# A nanobody against Sphingomonas thymidylate synthase

The target is thymidylate synthase from Sphingomonas, possibly a single domain of it: MARADLDTPVRRSTSAATAEIDGQLVALDINKGVCYGLNEVGTRIWGLIDAPMSARAISAILVDEYDVDQATAEEQTLDLILELLAAELAISA

The starting nanobody, numbered sequentially along its chain: QLQLVESGGGLVQAGGSMRLSCAASRNIIDYNMGWHRQAPGKQRELVAKITPFGIIYADSVKGRFTISRDNTKNTVYLQMNSLKVEDTAVYYCAARLPVDDYEYWGQGTQVTVSS

The predicted pose of the binder on its target:
């Protein structure tokens, strides 16, 4: 199966649930029984994929908002997106 | 080549605490680092993982286990509190670079929780 790339739009799965615990966002994976405790940047990405967005587009926003270079942002964001897809917390749009 | 060596396992009474360490043979700052466990007759399962965007815990350990890392010592820790008999397993340290399919594994350390 072809892996998602930098230009594949993704959005949050309807099966993903979130809660705020001690000021930290938690996204629950109802299929695998894990909890994600997202930090500030992770929380920003989770918000951005409320509608379809590619890792490249997300990375451009992160470069504008944080002290990070484009290549690092693209690599790390794509890795998170692939993990969310595998956990079924995100879906390709 | 990255080598991972777990330590700190052993026998502990239910309700007790234990800390596992995972020493890496080189700098781990760029790696996603995690702990998995395998109980007898069961598949290996994720326990906790540190990523650039946060920390992932299995629901069964959330609130009881804490993963942390010390990049200056190339070491990852798993603090296990309020241990239960069902936490008995071989615990493995794992490391993976972002967007890489290859994962490095330690040899494992046995944790046995007695009632």
């Amino acid at each position: 199966m072809a892996r998602a790339d930098l230009d594949t739009p993704v959005r949050r799965s309807t099966s993903a649930a979130t809660a705020e615990i001690d000021g930290q966002l938690v996204a629950l994976d109802i299929n695998k029984g894990v909890c994600y405790g997202l930090n500030e940047v992770g929380t920003r990405i989770w918000g951005l994929i409320d509608a379809p967005m590619s890792a490249r587009a997300i990375s451009a926003i992160l470069v504008d908002e944080y002290d990070v270079d484009q290549a690092t942002a693209e690599e790390q964001t794509l890795d998170l997106i692939l993990e969310l897809l595998a956990a079924e917390l995100a879906i390709s749009a | 080549q990255l080598q991972l060596v777990e330590s700190g396992g052993g026998l502990v009474q239910a309700g007790g605490s234990m800390r596992l360490s995972c020493a890496a043979s080189r700098n781990i700052i760029d790696y996603n680092m995690g702990w998995h466990r395998q109980a007898p007759g069961k598949q290996r399962e994720l326990v906790a993982k540190i990523t650039p965007f946060g920390i992932i815990y299995a629901d069964s350990v959330k609130g009881r286990f804490t993963i942390s890392r010390d990049n200056t010592k190339n070491t990852v820790y798993l603090q296990m509190n309020s241990l239960k008999v069902e936490d008995t397993a071989v615990y493995y340290c794992a490391a993976r670079l972002p967007v890489d399919d290859y994962e490095y594994w330690g040899q494992g350390t046995q944790v046995t929780v007695s009632s």

All structures and changes in binding described here are computed predictions, and none has been checked by experiment.

## CDR2 positions 52 and 53

The first variant makes the replacement F53Y in the binder's CDR2. F53 forms a backbone hydrogen bond with target N39 and rests its ring against target V41, G42, I45, Q76, T77 and L80. The change is predicted to improve binding greatly, and it becomes the best design so far.

Y53 keeps the backbone bond and the L80 contact but trades the others for target D79, which it both touches and hydrogen-bonds. Binder I56 also gains contact with target E83. The likely advantage is a hydroxyl that reaches an acidic partner while the ring still covers nonpolar surface.

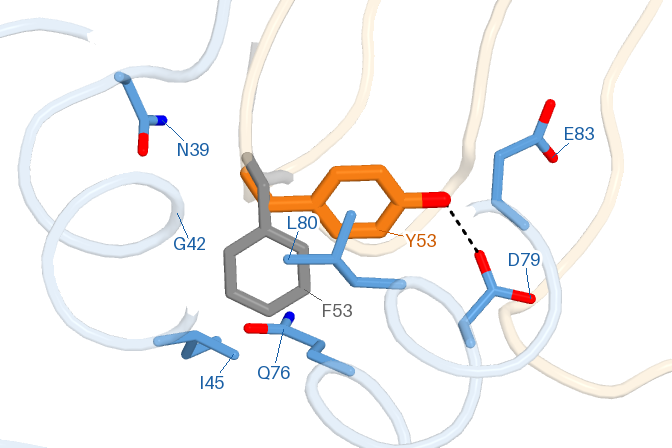
F53Y, with the old side chain in gray, the new one in orange, and target N39, G42, I45, Q76, D79, L80 and E83 in blue. Here and below, any dashes link polar atoms that lie close in one sampled model; the discussion ignores those that don't recur across predictions.

Next door, P52A replaces a proline that lies against target Q76 and hydrogen-bonds through its backbone to target N39. It is predicted to be harmless but no help, so proline stays. Alanine makes the same contacts, which suggests that they do not need the proline ring.

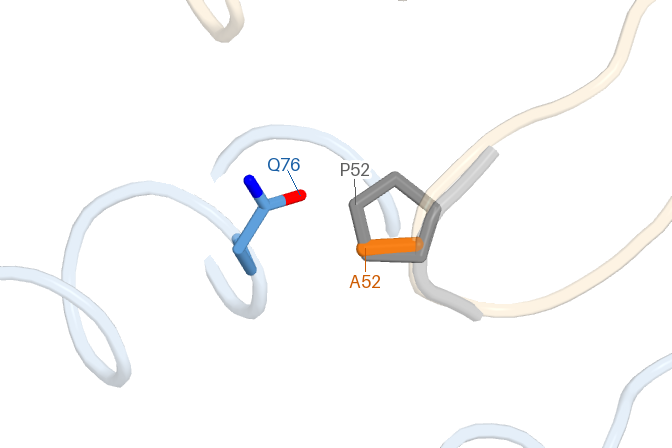
P52A beside target Q76.

Another variant combines P52A with Y53F, changing both the proline at target Q76 and the tyrosine at target D79 and L80. The pair is expected to hurt and is set aside. A52 keeps the proline's contacts, while F53 returns to the patch around target V41 and I45 and loses the D79 bond. Since P52A alone is neutral, the missing hydroxyl is the probable cause.

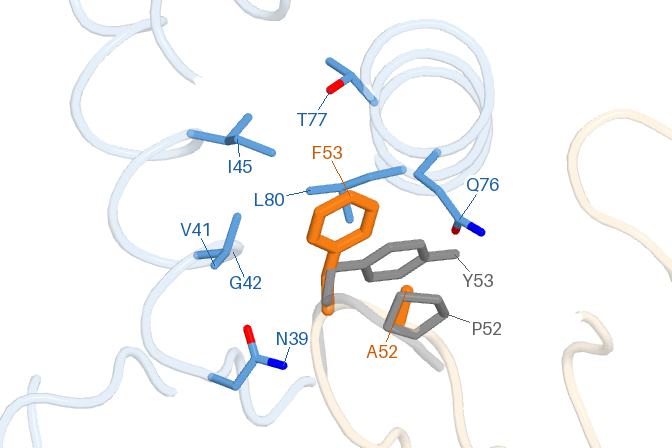
P52A and Y53F with target N39, V41, G42, I45, Q76, T77 and L80.

Y53G removes the whole side chain that meets target D79 and L80. This is predicted to destabilize the complex severely, and tyrosine is retained. The variant cannot be placed reliably on the target, so its contacts are unknown. Lost packing and a more flexible loop are both plausible explanations.

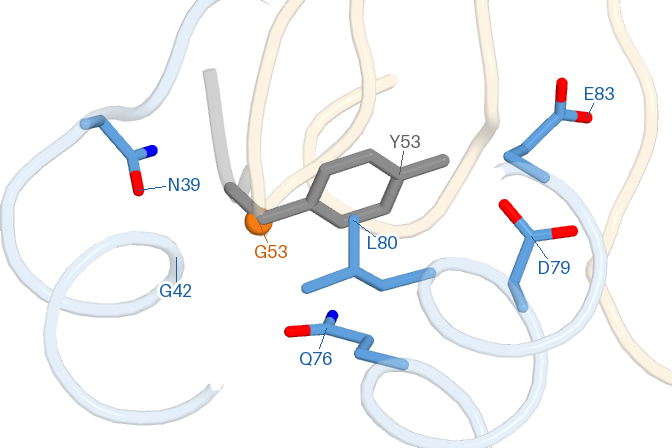
Y53G near target N39, G42, Q76, D79, L80 and E83.

## CDR2 along the target strand

Y57A shortens a binder residue whose contact is a backbone-to-backbone hydrogen bond with C35, in a strand of the target. The replacement is predicted to be helpful and joins Y53 in the best design so far. A57 makes the same bond, so the contacts do not explain the gain.

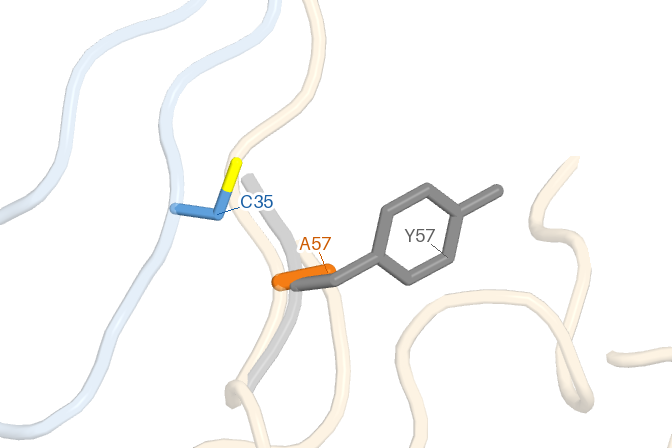
Y57A opposite target C35.

## CDR2 beside the target helices

With A57 in place, P52A again replaces the proline that contacts target N39 and Q76. Predicted binding is essentially unchanged, and the replacement is not carried forward. Both contacts survive in this background too.

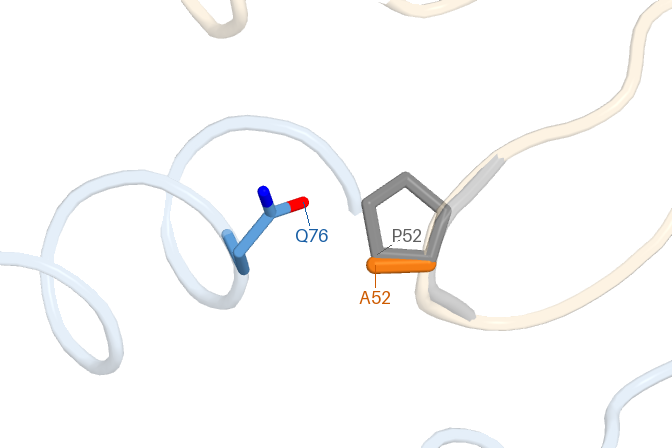
P52A in the A57 background, with target Q76.

Y53D puts a short acidic side chain where tyrosine touches target L80 and bonds to target D79. It is expected to hurt badly and is dropped. No dependable bound arrangement emerges. A carboxylate probably suits the site poorly, since it covers little nonpolar surface and brings negative charge close to D79.

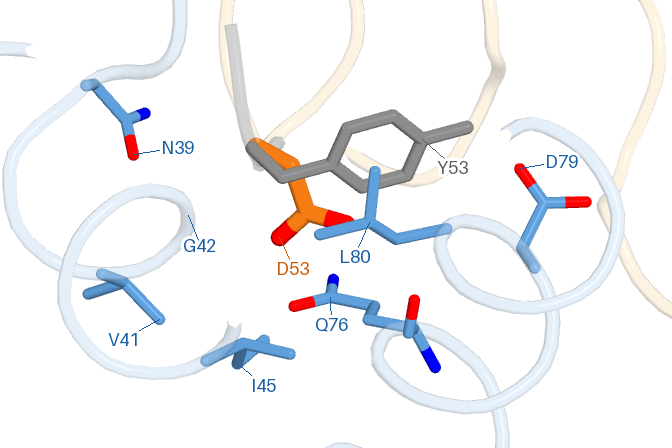
Y53D laid onto the earlier design's pose, among target N39, V41, G42, I45, Q76, D79 and L80.

P52H and Y53L together replace the proline against target Q76 and the tyrosine against target D79 and L80. The variant is predicted to impair binding greatly, so neither is kept.

H52 preserves the proline's contacts. L53 holds the backbone bond to target N39 and touches V41, G42, Q76 and L80, while binder R96 gains a salt bridge to target E83. The cost could come from histidine's bulk, the loss of tyrosine in this loop, or both, and this variant cannot separate them.

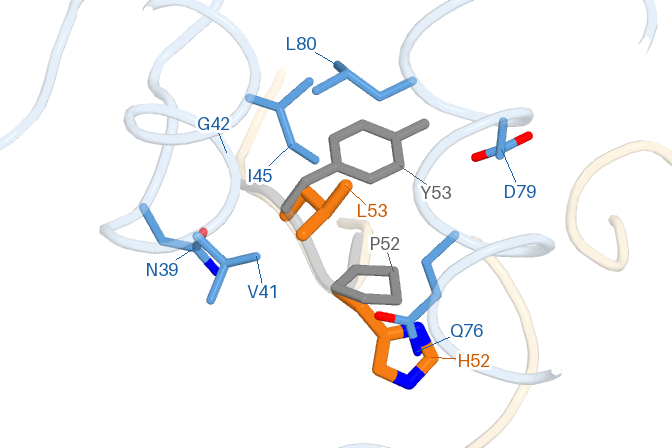
P52H and Y53L with target N39, V41, G42, I45, Q76, D79 and L80.

## CDR3 at the acidic helix

P98K replaces a CDR3 proline that sits against target E75, Q76 and D79. It is predicted to be very harmful, and proline remains.

K98 touches E75 and forms a salt bridge with it but leaves Q76 and D79. Binder V99 shifts from target L78 to L82, and binder D59 loses contact with target V34. The compact, rigid proline probably seats the loop on the helix in a way that a complementary charge cannot make up for.

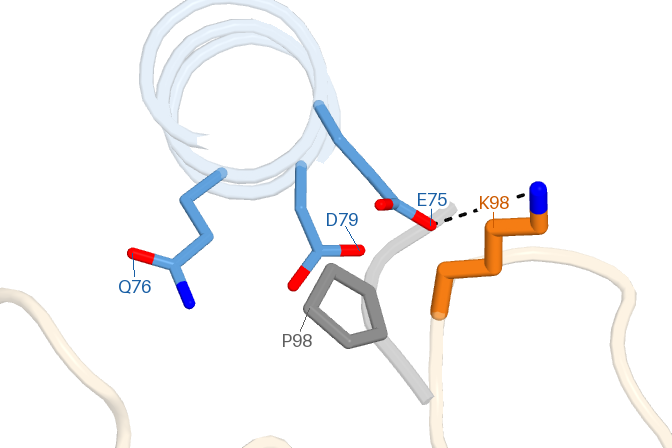
P98K facing target E75, Q76 and D79.

## The CDR2 turn and its flanks

The next variant pairs P52A with G54A. P52 contacts target N39 and Q76, while G54 only grazes target G37, L38 and N39. The pair is predicted to stabilize the complex, and both alanines enter the best design so far.

A52 keeps the same partners, and A54 lightly brushes target G37, L38 and L80. Binder Y53 leaves target D79, hydrogen bond included, and settles against V41, G42 and I45, so that bond is evidently dispensable in this loop. Because P52A alone is neutral in the same background, the gain probably comes from G54A, alone or in concert with A52. Its methyl group may restrict the turn and steer the ring onto the nonpolar patch.

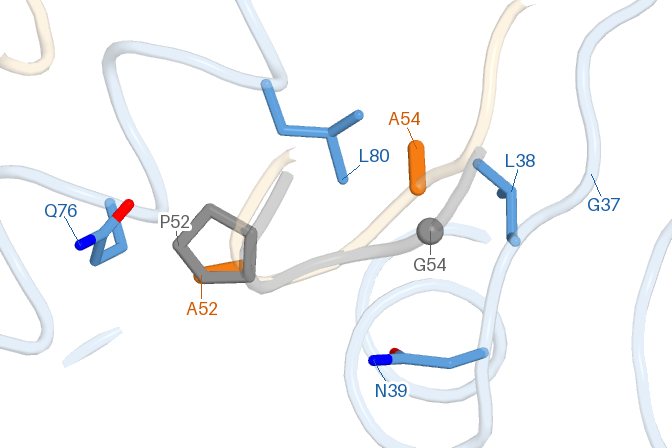
P52A and G54A with target G37, L38, N39, Q76 and L80.

K49Y and I56F alter the binder on either side of the turn. K49 forms a salt bridge with target E83, and I56 lies against target V34 and Y36. The combination is predicted to destabilize the complex strongly and is not adopted.

Y49 finds no lasting partner, F56 touches Y36 and E83 but not V34, and binder P98 loses target E75. Either the broken salt bridge or the altered packing on the strand could be responsible.

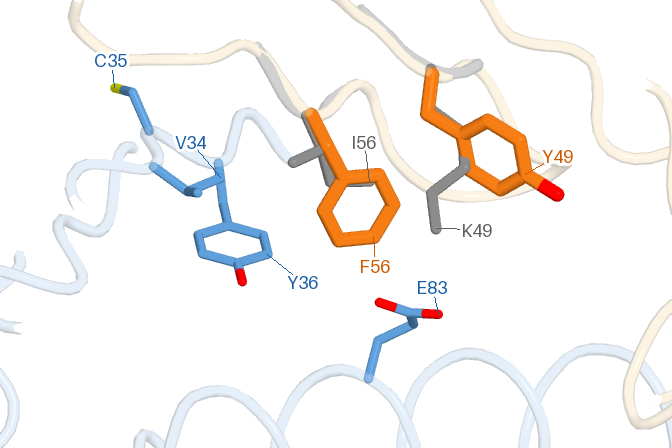
K49Y and I56F with target V34, C35, Y36 and E83.

A52R and A54V enlarge both alanines of the turn, the first in contact with target N39 and Q76, the second just reaching target G37, L38 and L80. This is expected to hurt greatly, and the alanines stay.

R52 retains its predecessor's contacts, and V54 presses against target Y36, L38 and L80, so lost contacts do not account for the result. The turn may accommodate a long charged side chain or a branched one poorly, but neither replacement is tested alone.

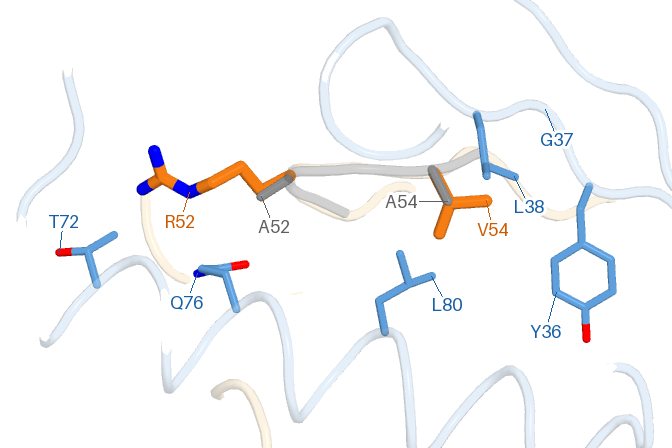
A52R and A54V with target Y36, G37, L38, T72, Q76 and L80.

## CDR3 opposite target D79

R96G removes the binder arginine that forms a salt bridge with target D79. It is predicted to be harmless, with no real gain, so R96 is retained. G96 has no persistent target contact, while binder V99 picks up target L82. The bridge may be worth little once the cost of shedding water is paid, or the new contact may offset its loss.

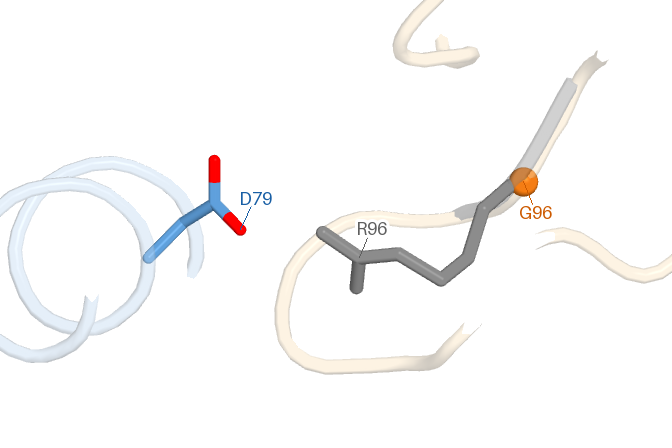
R96G opposite target D79.

## CDR2 side chains at 56 and 53

I56F, now on its own, replaces the isoleucine resting on target V34 and Y36. It is predicted to impair binding severely and is discarded. F56 again exchanges V34 for E83 while keeping Y36, and binder V99 loses its backbone hydrogen bond to target D79.

Isoleucine probably fits the strand surface better than a broad, flat ring does. This replacement could by itself explain the result of the K49Y and I56F pair, which leaves the importance of K49 unresolved.

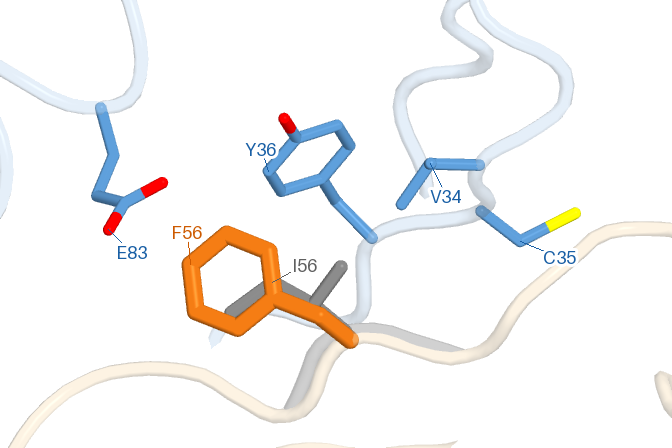
I56F with target V34, C35, Y36 and E83.

Y53S puts a small polar residue in place of the ring that now covers target V41, G42, I45, Q76 and L80. It is predicted to be harmful, and tyrosine stays. S53 keeps only the backbone bond to target N39, and binder P98 loses target E75. A hydroxyl apparently cannot substitute for nonpolar bulk here.

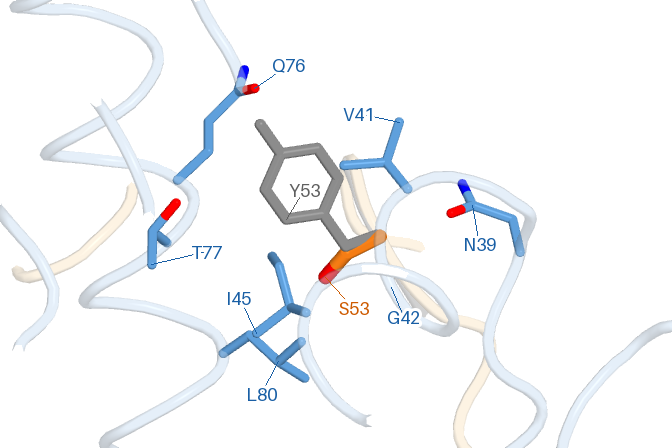
Y53S with target N39, V41, G42, I45, Q76, T77 and L80.

Y53L exchanges the same ring, on the same patch, for an aliphatic side chain. It is expected neither to help nor to hurt, and the best design so far is unchanged. L53 retains the bond to target N39 and touches V41, Q76 and L80.

With alanines on both sides, a sizeable hydrophobic residue seems sufficient. That casts some suspicion on histidine in the earlier P52H and Y53L pair, although that loop still has G54 and is not directly comparable.

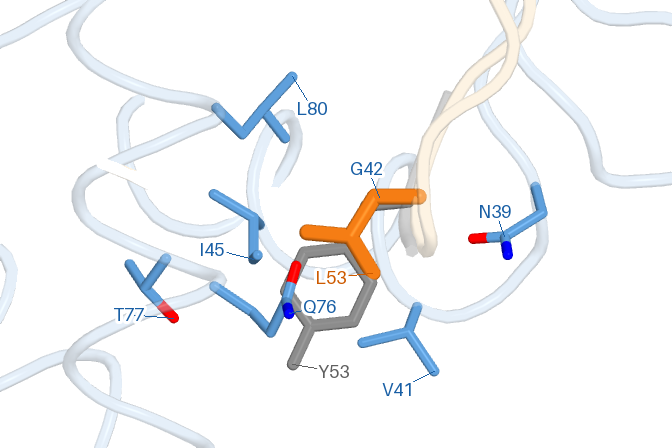
Y53L with target N39, V41, G42, I45, Q76, T77 and L80.

## The whole interface

The best design overall carries P52A, F53Y, G54A and Y57A: QLQLVESGGGLVQAGGSMRLSCAASRNIIDYNMGWHRQAPGKQRELVAKITAYAIIAADSVKGRFTISRDNTKNTVYLQMNSLKVEDTAVYYCAARLPVDDYEYWGQGTQVTVSS

It is predicted to bind far better than the starting nanobody, and its interface is modelled with confidence.

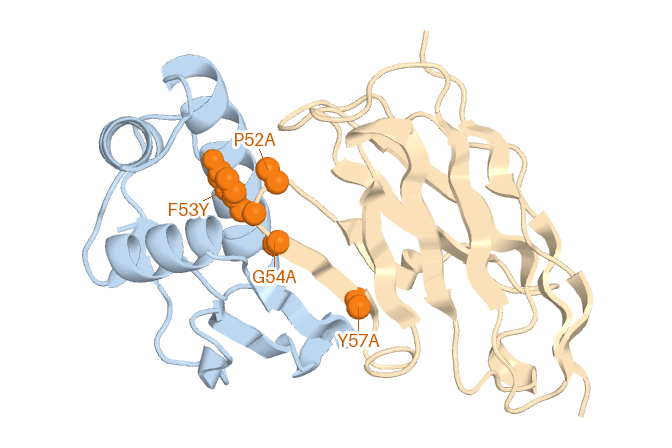
The final complex, with the target in pale blue, the binder in pale orange and the side chains that differ from the start as orange spheres.

The predictions favor a binder whose CDR2 and adjoining framework pair with the target's backbone, joining binder positions 53, 55, 57 and 59 to target N39, G37, C35 and G33, respectively. Position 53 needs a large, mostly nonpolar side chain. Tyrosine is preferred to phenylalanine where they are compared, and leucine does about as well as tyrosine once 52 and 54 are alanine. Alanine or proline suits 52, alanine suits 54 and 57, and isoleucine suits 56, against target V34 and Y36.

On the target's acidic helix, the modelled interface has binder P98 and V99 providing packing, N32 and R96 meeting target D79, and K49 meeting target E83. Shape appears to matter more than added charge here, since the R96 bridge is dispensable and a new bridge from position 98 does not compensate for losing proline. The predictions argue against glycine, serine or aspartate at 53, phenylalanine at 56 and lysine at 98. Larger residues at 52 and 54 and the loss of K49 also call for caution, though that evidence comes only from paired replacements.